# Substitutions in a minibinder against a Crp/Fnr family regulator

The target was a Crp/Fnr family transcriptional regulator from Mucilaginibacter, possibly a single domain of it. All structures, and all gains or losses in binding, came from computation rather than measurement.

Target: MTSIDSLIAYLSGITDLSPAFTSRLHAVLKPEIYQPHQVFQAAGQRENRLWFVLQGFVRGYYFDPSGKEHTLSFHSENELIFSYEGFWQETADRYLEALQPTGVYSLSYEELASLLPQFREAQLLKEVFVRHQYQQERFRKRLLTWSAEERYRQTRKLQPELFRKASVRLIATYLNMTRENLSRLMAKDL

Starting design: DGGSEEEAERELAEAIRKFKRLVAALQASPTADTRDALFLFQAFLSPLQAVRVMRYAPPELKQ

The 63-residue binder laid its second helix across the target's Tyr84, Val130 and Tyr134, and the following loop reached target Phe87, Trp88 and Leu116. Its first helix touched target Tyr62 and Pro65. Binder Lys20 and Arg52 formed salt bridges with the target's acidic patch, Glu85 and Glu90.

## The second helix and the following loop

The first variant changed glutamine 49 to valine, arginine 52 to valine, methionine 54 to glutamate and glutamate 60 to glutamine. Predicted affinity fell sharply, and the binder could not be placed reliably. Likely costs included the hydrogen bond from binder Gln49 to target Glu85, the Arg52 salt bridge, and a new negative charge where Met54 had touched target Glu127.

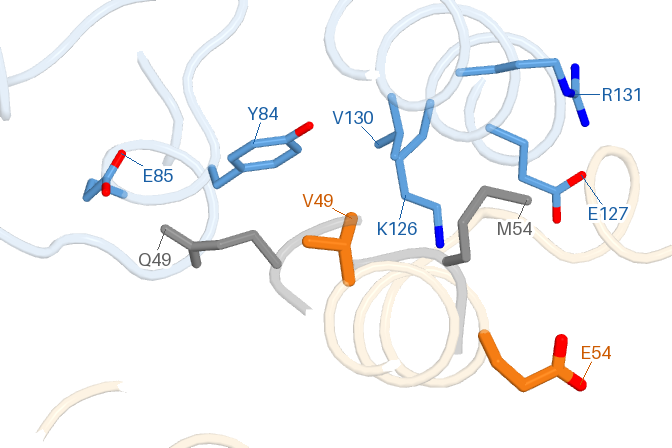
Methionine 54 to glutamate and glutamine 49 to valine near target Tyr84, Glu85 and Glu127, overlaid on the earlier pose, with old side chains gray, new ones orange and target residues blue. The close-ups each come from a single predicted structure, whose polar contacts are dashed; some don't hold up in repeat predictions, and the text doesn't count them.

Changing phenylalanine 39 to leucine and alanine 43 to glutamine brought a predicted gain and became the best design so far. The contacts did not explain it: Leu39 lacked the phenylalanine's consistent contact with target Leu144, and Gln43 only grazed target Lys141 and Thr145.

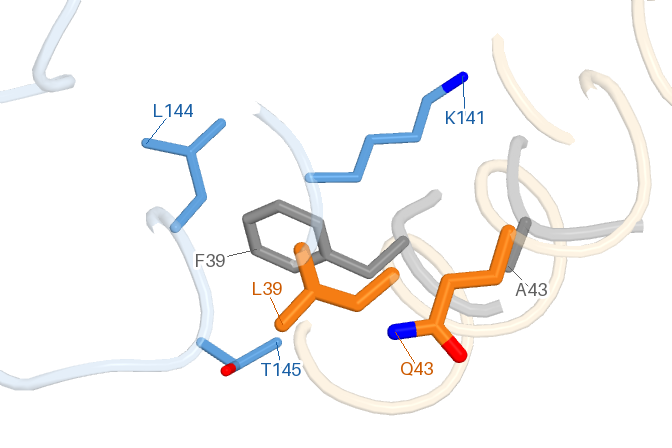
Phenylalanine 39 to leucine and alanine 43 to glutamine, with target Lys141, Leu144 and Thr145.

With proline 47 to phenylalanine and tyrosine 56 to phenylalanine, predicted binding was stronger, and both were carried forward. Phe47 met target Tyr134 as the proline had, perhaps offering more nonpolar surface and a more regular helix. Phe56 retained target Trp88 but gave up Phe87, Leu116 and a backbone hydrogen bond to Lys126. Binder Leu39 now settled against target Leu144.

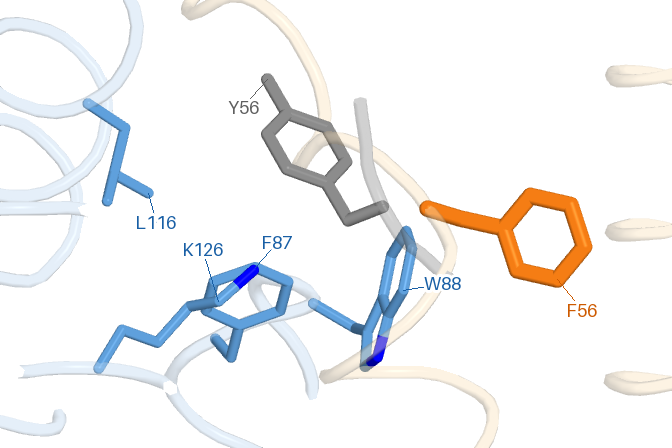
Tyrosine 56 to phenylalanine, with target Phe87, Trp88, Leu116 and Lys126.

Leucine 39 to isoleucine with arginine 52 to aspartate produced a large predicted loss and no dependable pose. Arg52 had lain against target Trp88 and paired with Glu90, which aspartate would probably repel. Isoleucine may also have fitted target Leu144 and Thr145 differently.

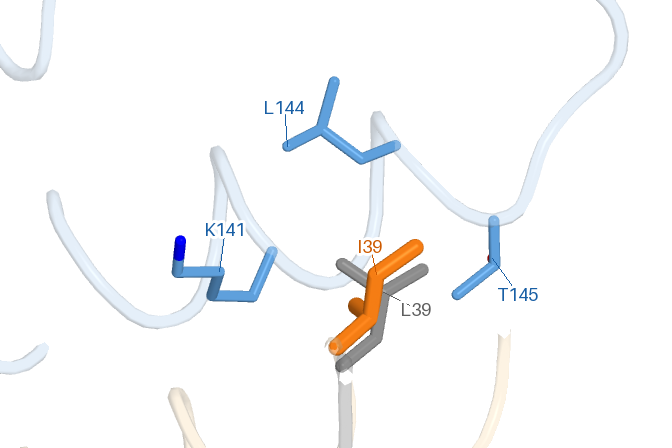
Leucine 39 to isoleucine, overlaid on the earlier pose, with target Lys141, Leu144 and Thr145.

## Contacts along both helices and the loop

Changing glutamine 27 to isoleucine and phenylalanine 56 back to tyrosine made the binder much less likely to bind, by the model. Tyr56 recovered its contacts with target Phe87, Leu116 and Lys126. Ile27 still touched target Pro65 but could not hydrogen-bond to Tyr62, a plausible contributor to the loss.

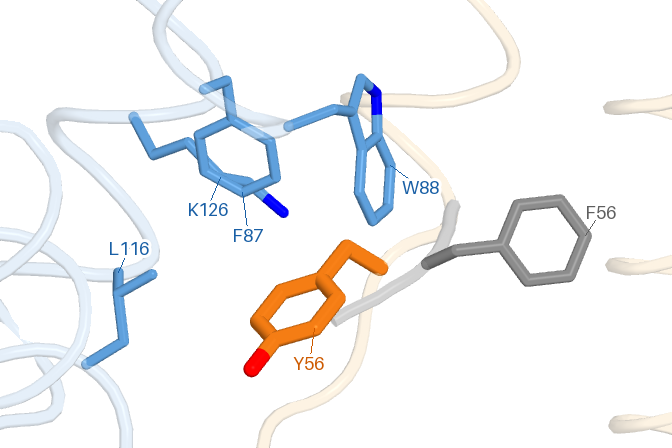
Phenylalanine 56 to tyrosine, with target Phe87, Trp88, Leu116 and Lys126.

Arginine 35 to histidine with alanine 50 to serine left predicted affinity about the same, and neither was kept. His35 remained peripheral, brushing target Leu144 and Asn176. Ser50 touched target Tyr84 and Tyr134 just as alanine had, suggesting room for a small hydroxyl group.

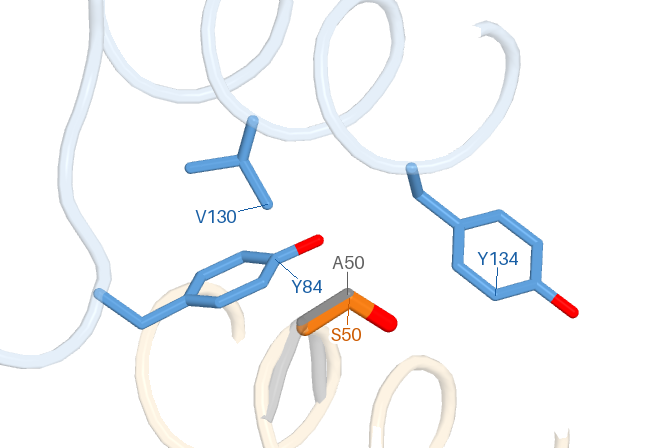
Alanine 50 to serine, with target Tyr84, Val130 and Tyr134.

After phenylalanine 47 to valine and proline 58 to phenylalanine, predicted binding was far weaker. The binder adopted a different pose, in which Val47 had no lasting contact. Pro58 had nestled against target Phe87, Ala113 and Leu116, whereas Phe58 lay against Arg131 and Tyr134. The ring may have been too bulky for the original site.

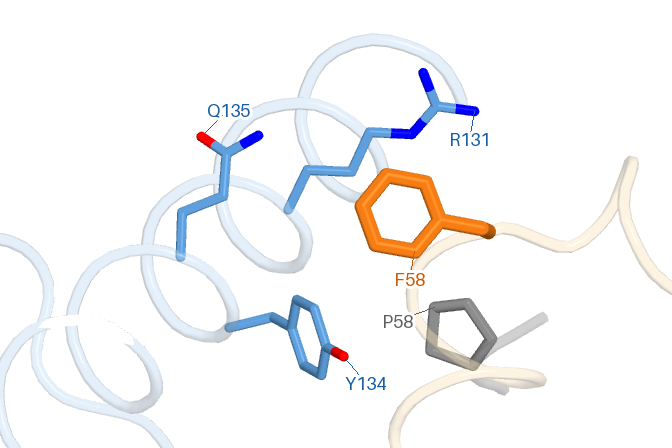
Proline 58 to phenylalanine, with the old binder overlaid on the new pose, beside target Arg131, Tyr134 and Gln135.

The next variant combined alanine 24 to valine, glutamine 27 to glutamate, alanine 32 to proline and alanine 50 to methionine. Predicted affinity increased, making it the best design so far. Met50 exchanged target Tyr84 for Val130 while retaining Tyr134, a nonpolar setting suited to its flexible side chain. Glu27 preserved the hydrogen bond to target Tyr62 and added packing against it, despite the like charge of target Asp64. Val24 only skimmed target Pro65, and Pro32 made no regular contact. No single substitution could be credited.

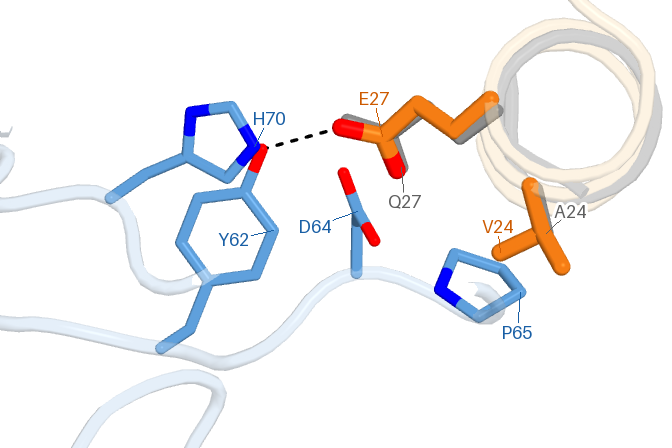
Glutamine 27 to glutamate and alanine 24 to valine, with target Tyr62, Asp64 and Pro65.

Leucine 39 to glutamine with proline 59 to glycine gave a predicted loss. The polar Gln39 scarcely reached target Leu144 and Thr145, where leucine had packed. Gly59 lost the proline's contact with target Trp88 and may have loosened the loop, since binder Pro58 also left target Ala113 and Leu116.

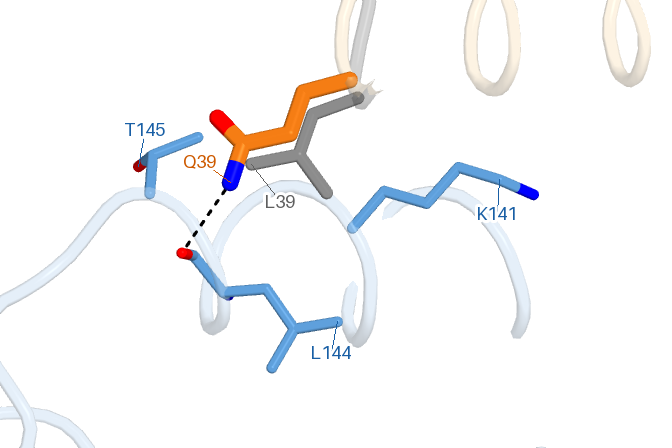
Leucine 39 to glutamine, with target Lys141, Leu144 and Thr145.

Changing glutamate 9 to aspartate, serine 46 to tryptophan, alanine 57 to threonine and proline 59 to alanine decreased predicted affinity greatly. Trp46 reached target Lys141 but lacked the serine's hydrogen bond to Glu137. Asp9 and Ala59 both lost close contact with target Trp88, and Thr57 made only glancing contacts. These losses apparently outweighed the added surface.

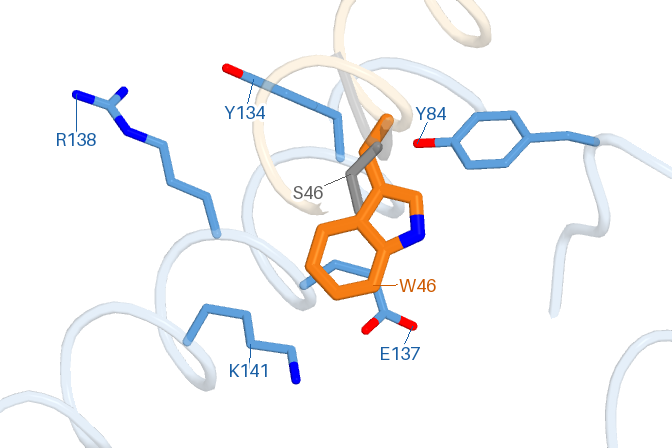
Serine 46 to tryptophan, with target Tyr134, Glu137 and Lys141.

## The aromatic patch and its polar flanks

Phenylalanine 47 to isoleucine with glutamate 60 to glycine made little difference to predicted binding, and the best design so far stayed in place. Ile47 still rested on target Tyr134, suggesting that an aromatic ring was not required. Neither residue at binder position 60 engaged the target consistently.

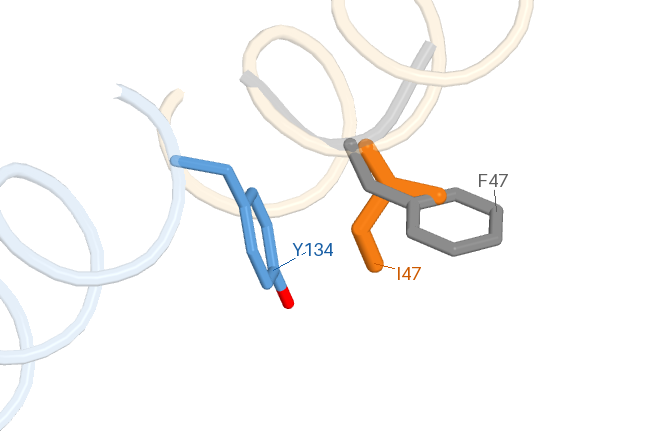
Phenylalanine 47 to isoleucine, with target Tyr134.

Glutamate 9 to leucine, phenylalanine 47 to leucine, valine 53 to asparagine and phenylalanine 56 to tyrosine together caused a steep predicted loss. No reliable complex emerged. Val53 had sat among target Phe82, Tyr84, Phe87, Lys126 and Val130, so burying a polar amide there was a likely cost. The replaced residues had also touched target Trp88 and Tyr134.

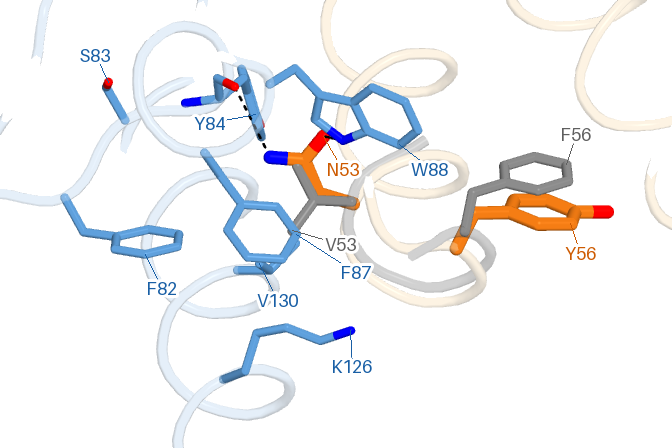
Valine 53 to asparagine and phenylalanine 56 to tyrosine, with target Phe82, Tyr84, Phe87, Trp88 and Val130.

With lysine 20 to histidine and valine 53 to tyrosine, the binder was far less likely to bind, by the model, and its placement was uncertain. Tyrosine probably overfilled the valine's pocket, while the shorter, mostly neutral histidine would poorly replace the salt bridge to target Glu85.

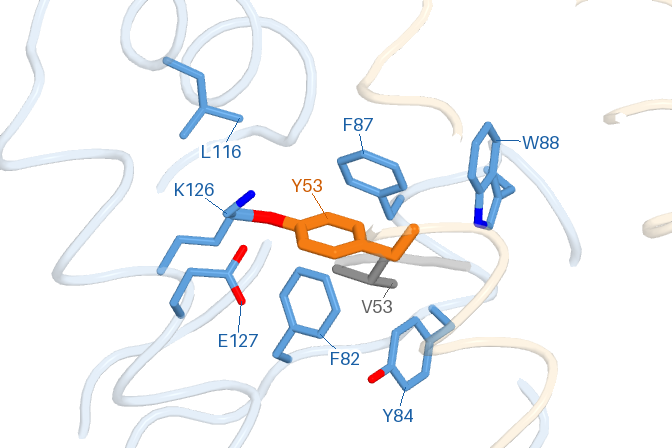
Valine 53 to tyrosine, with target Phe82, Tyr84, Phe87 and Lys126.

Reverting glutamate 27 to glutamine and phenylalanine 47 to proline weakened predicted binding severely and left no credible pose. Glu27 had contacted target Tyr62, and Phe47 target Tyr134. Proline can distort a helix, but both restored residues had worked in the starting pose, so the effect probably depended on the intervening substitutions.

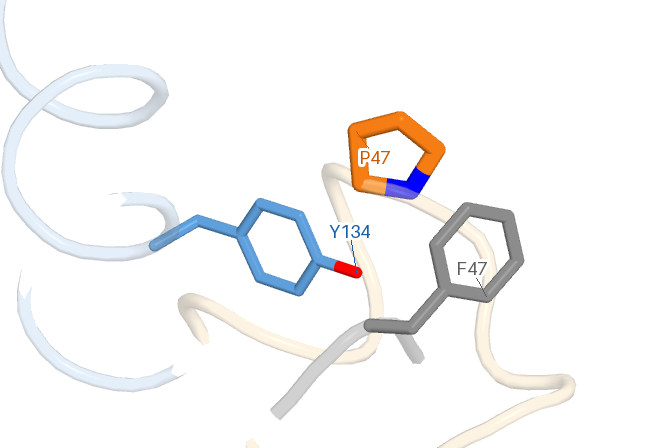
Phenylalanine 47 to proline, overlaid on the earlier pose, with target Tyr134.

Changing leucine 39 to isoleucine, glutamine 42 to histidine, serine 46 to alanine and glutamine 49 to leucine led to a large decrease in predicted affinity. Ile39 kept target Leu144 and Thr145 and added Lys141. The other new side chains retained some packing but lost hydrogen bonds to target Lys141, Glu137 and Glu85, respectively, which plausibly explained the decline.

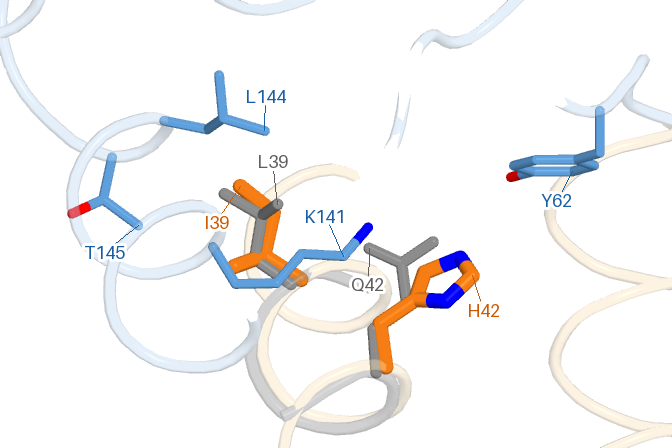
Leucine 39 to isoleucine and glutamine 42 to histidine, with target Lys141, Leu144 and Thr145.

## The complete interface

The best design overall was the variant that introduced Val24, Glu27, Pro32 and Met50, retaining Leu39, Gln43, Phe47 and Phe56. Its predicted binding was far stronger than that of the starting design, and its interface was modelled with confidence.

Final design: DGGSEEEAERELAEAIRKFKRLVVALEASPTPDTRDALLLFQQFLSFLQMVRVMRFAPPELKQ

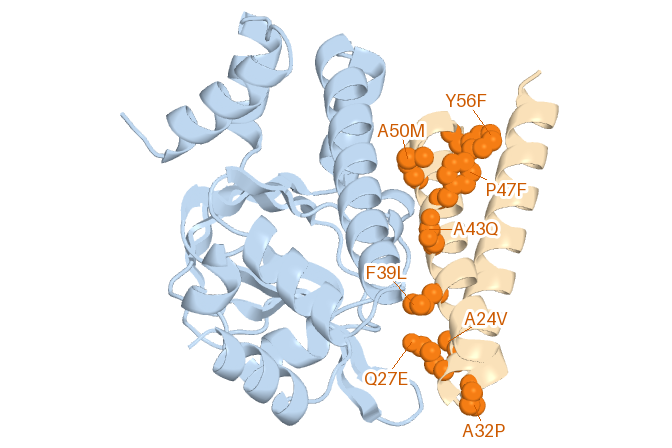
The final complex, with the target pale blue, the binder pale orange and side chains that differ from the start as orange spheres.

Substitutions always came in groups, so preferences at single positions remain inferences. The predictions favored a nonpolar core: compact Val53 among target Phe82, Tyr84, Phe87 and Val130, with binder Met50 and either Phe47 or Ile47 against target Tyr134. Binder Phe56 and Pro59 covered target Trp88, Pro58 sat against target Phe87, Ala113 and Leu116, and Leu39 met target Leu144.

Around that core, the predictions favored polar partners. Binder Lys20 and Arg52 supplied positive charge to target Glu85 and Glu90. Binder Glu27, Gln42, Ser46 and Gln49 hydrogen-bonded to target Tyr62, Lys141, Glu137 and Glu85, respectively.

The predictions argued against polar or bulky residues at binder position 53, acidic residues at 52 or 54, proline at 47, replacing the loop prolines, and trading hydrogen bonds for nonpolar contact.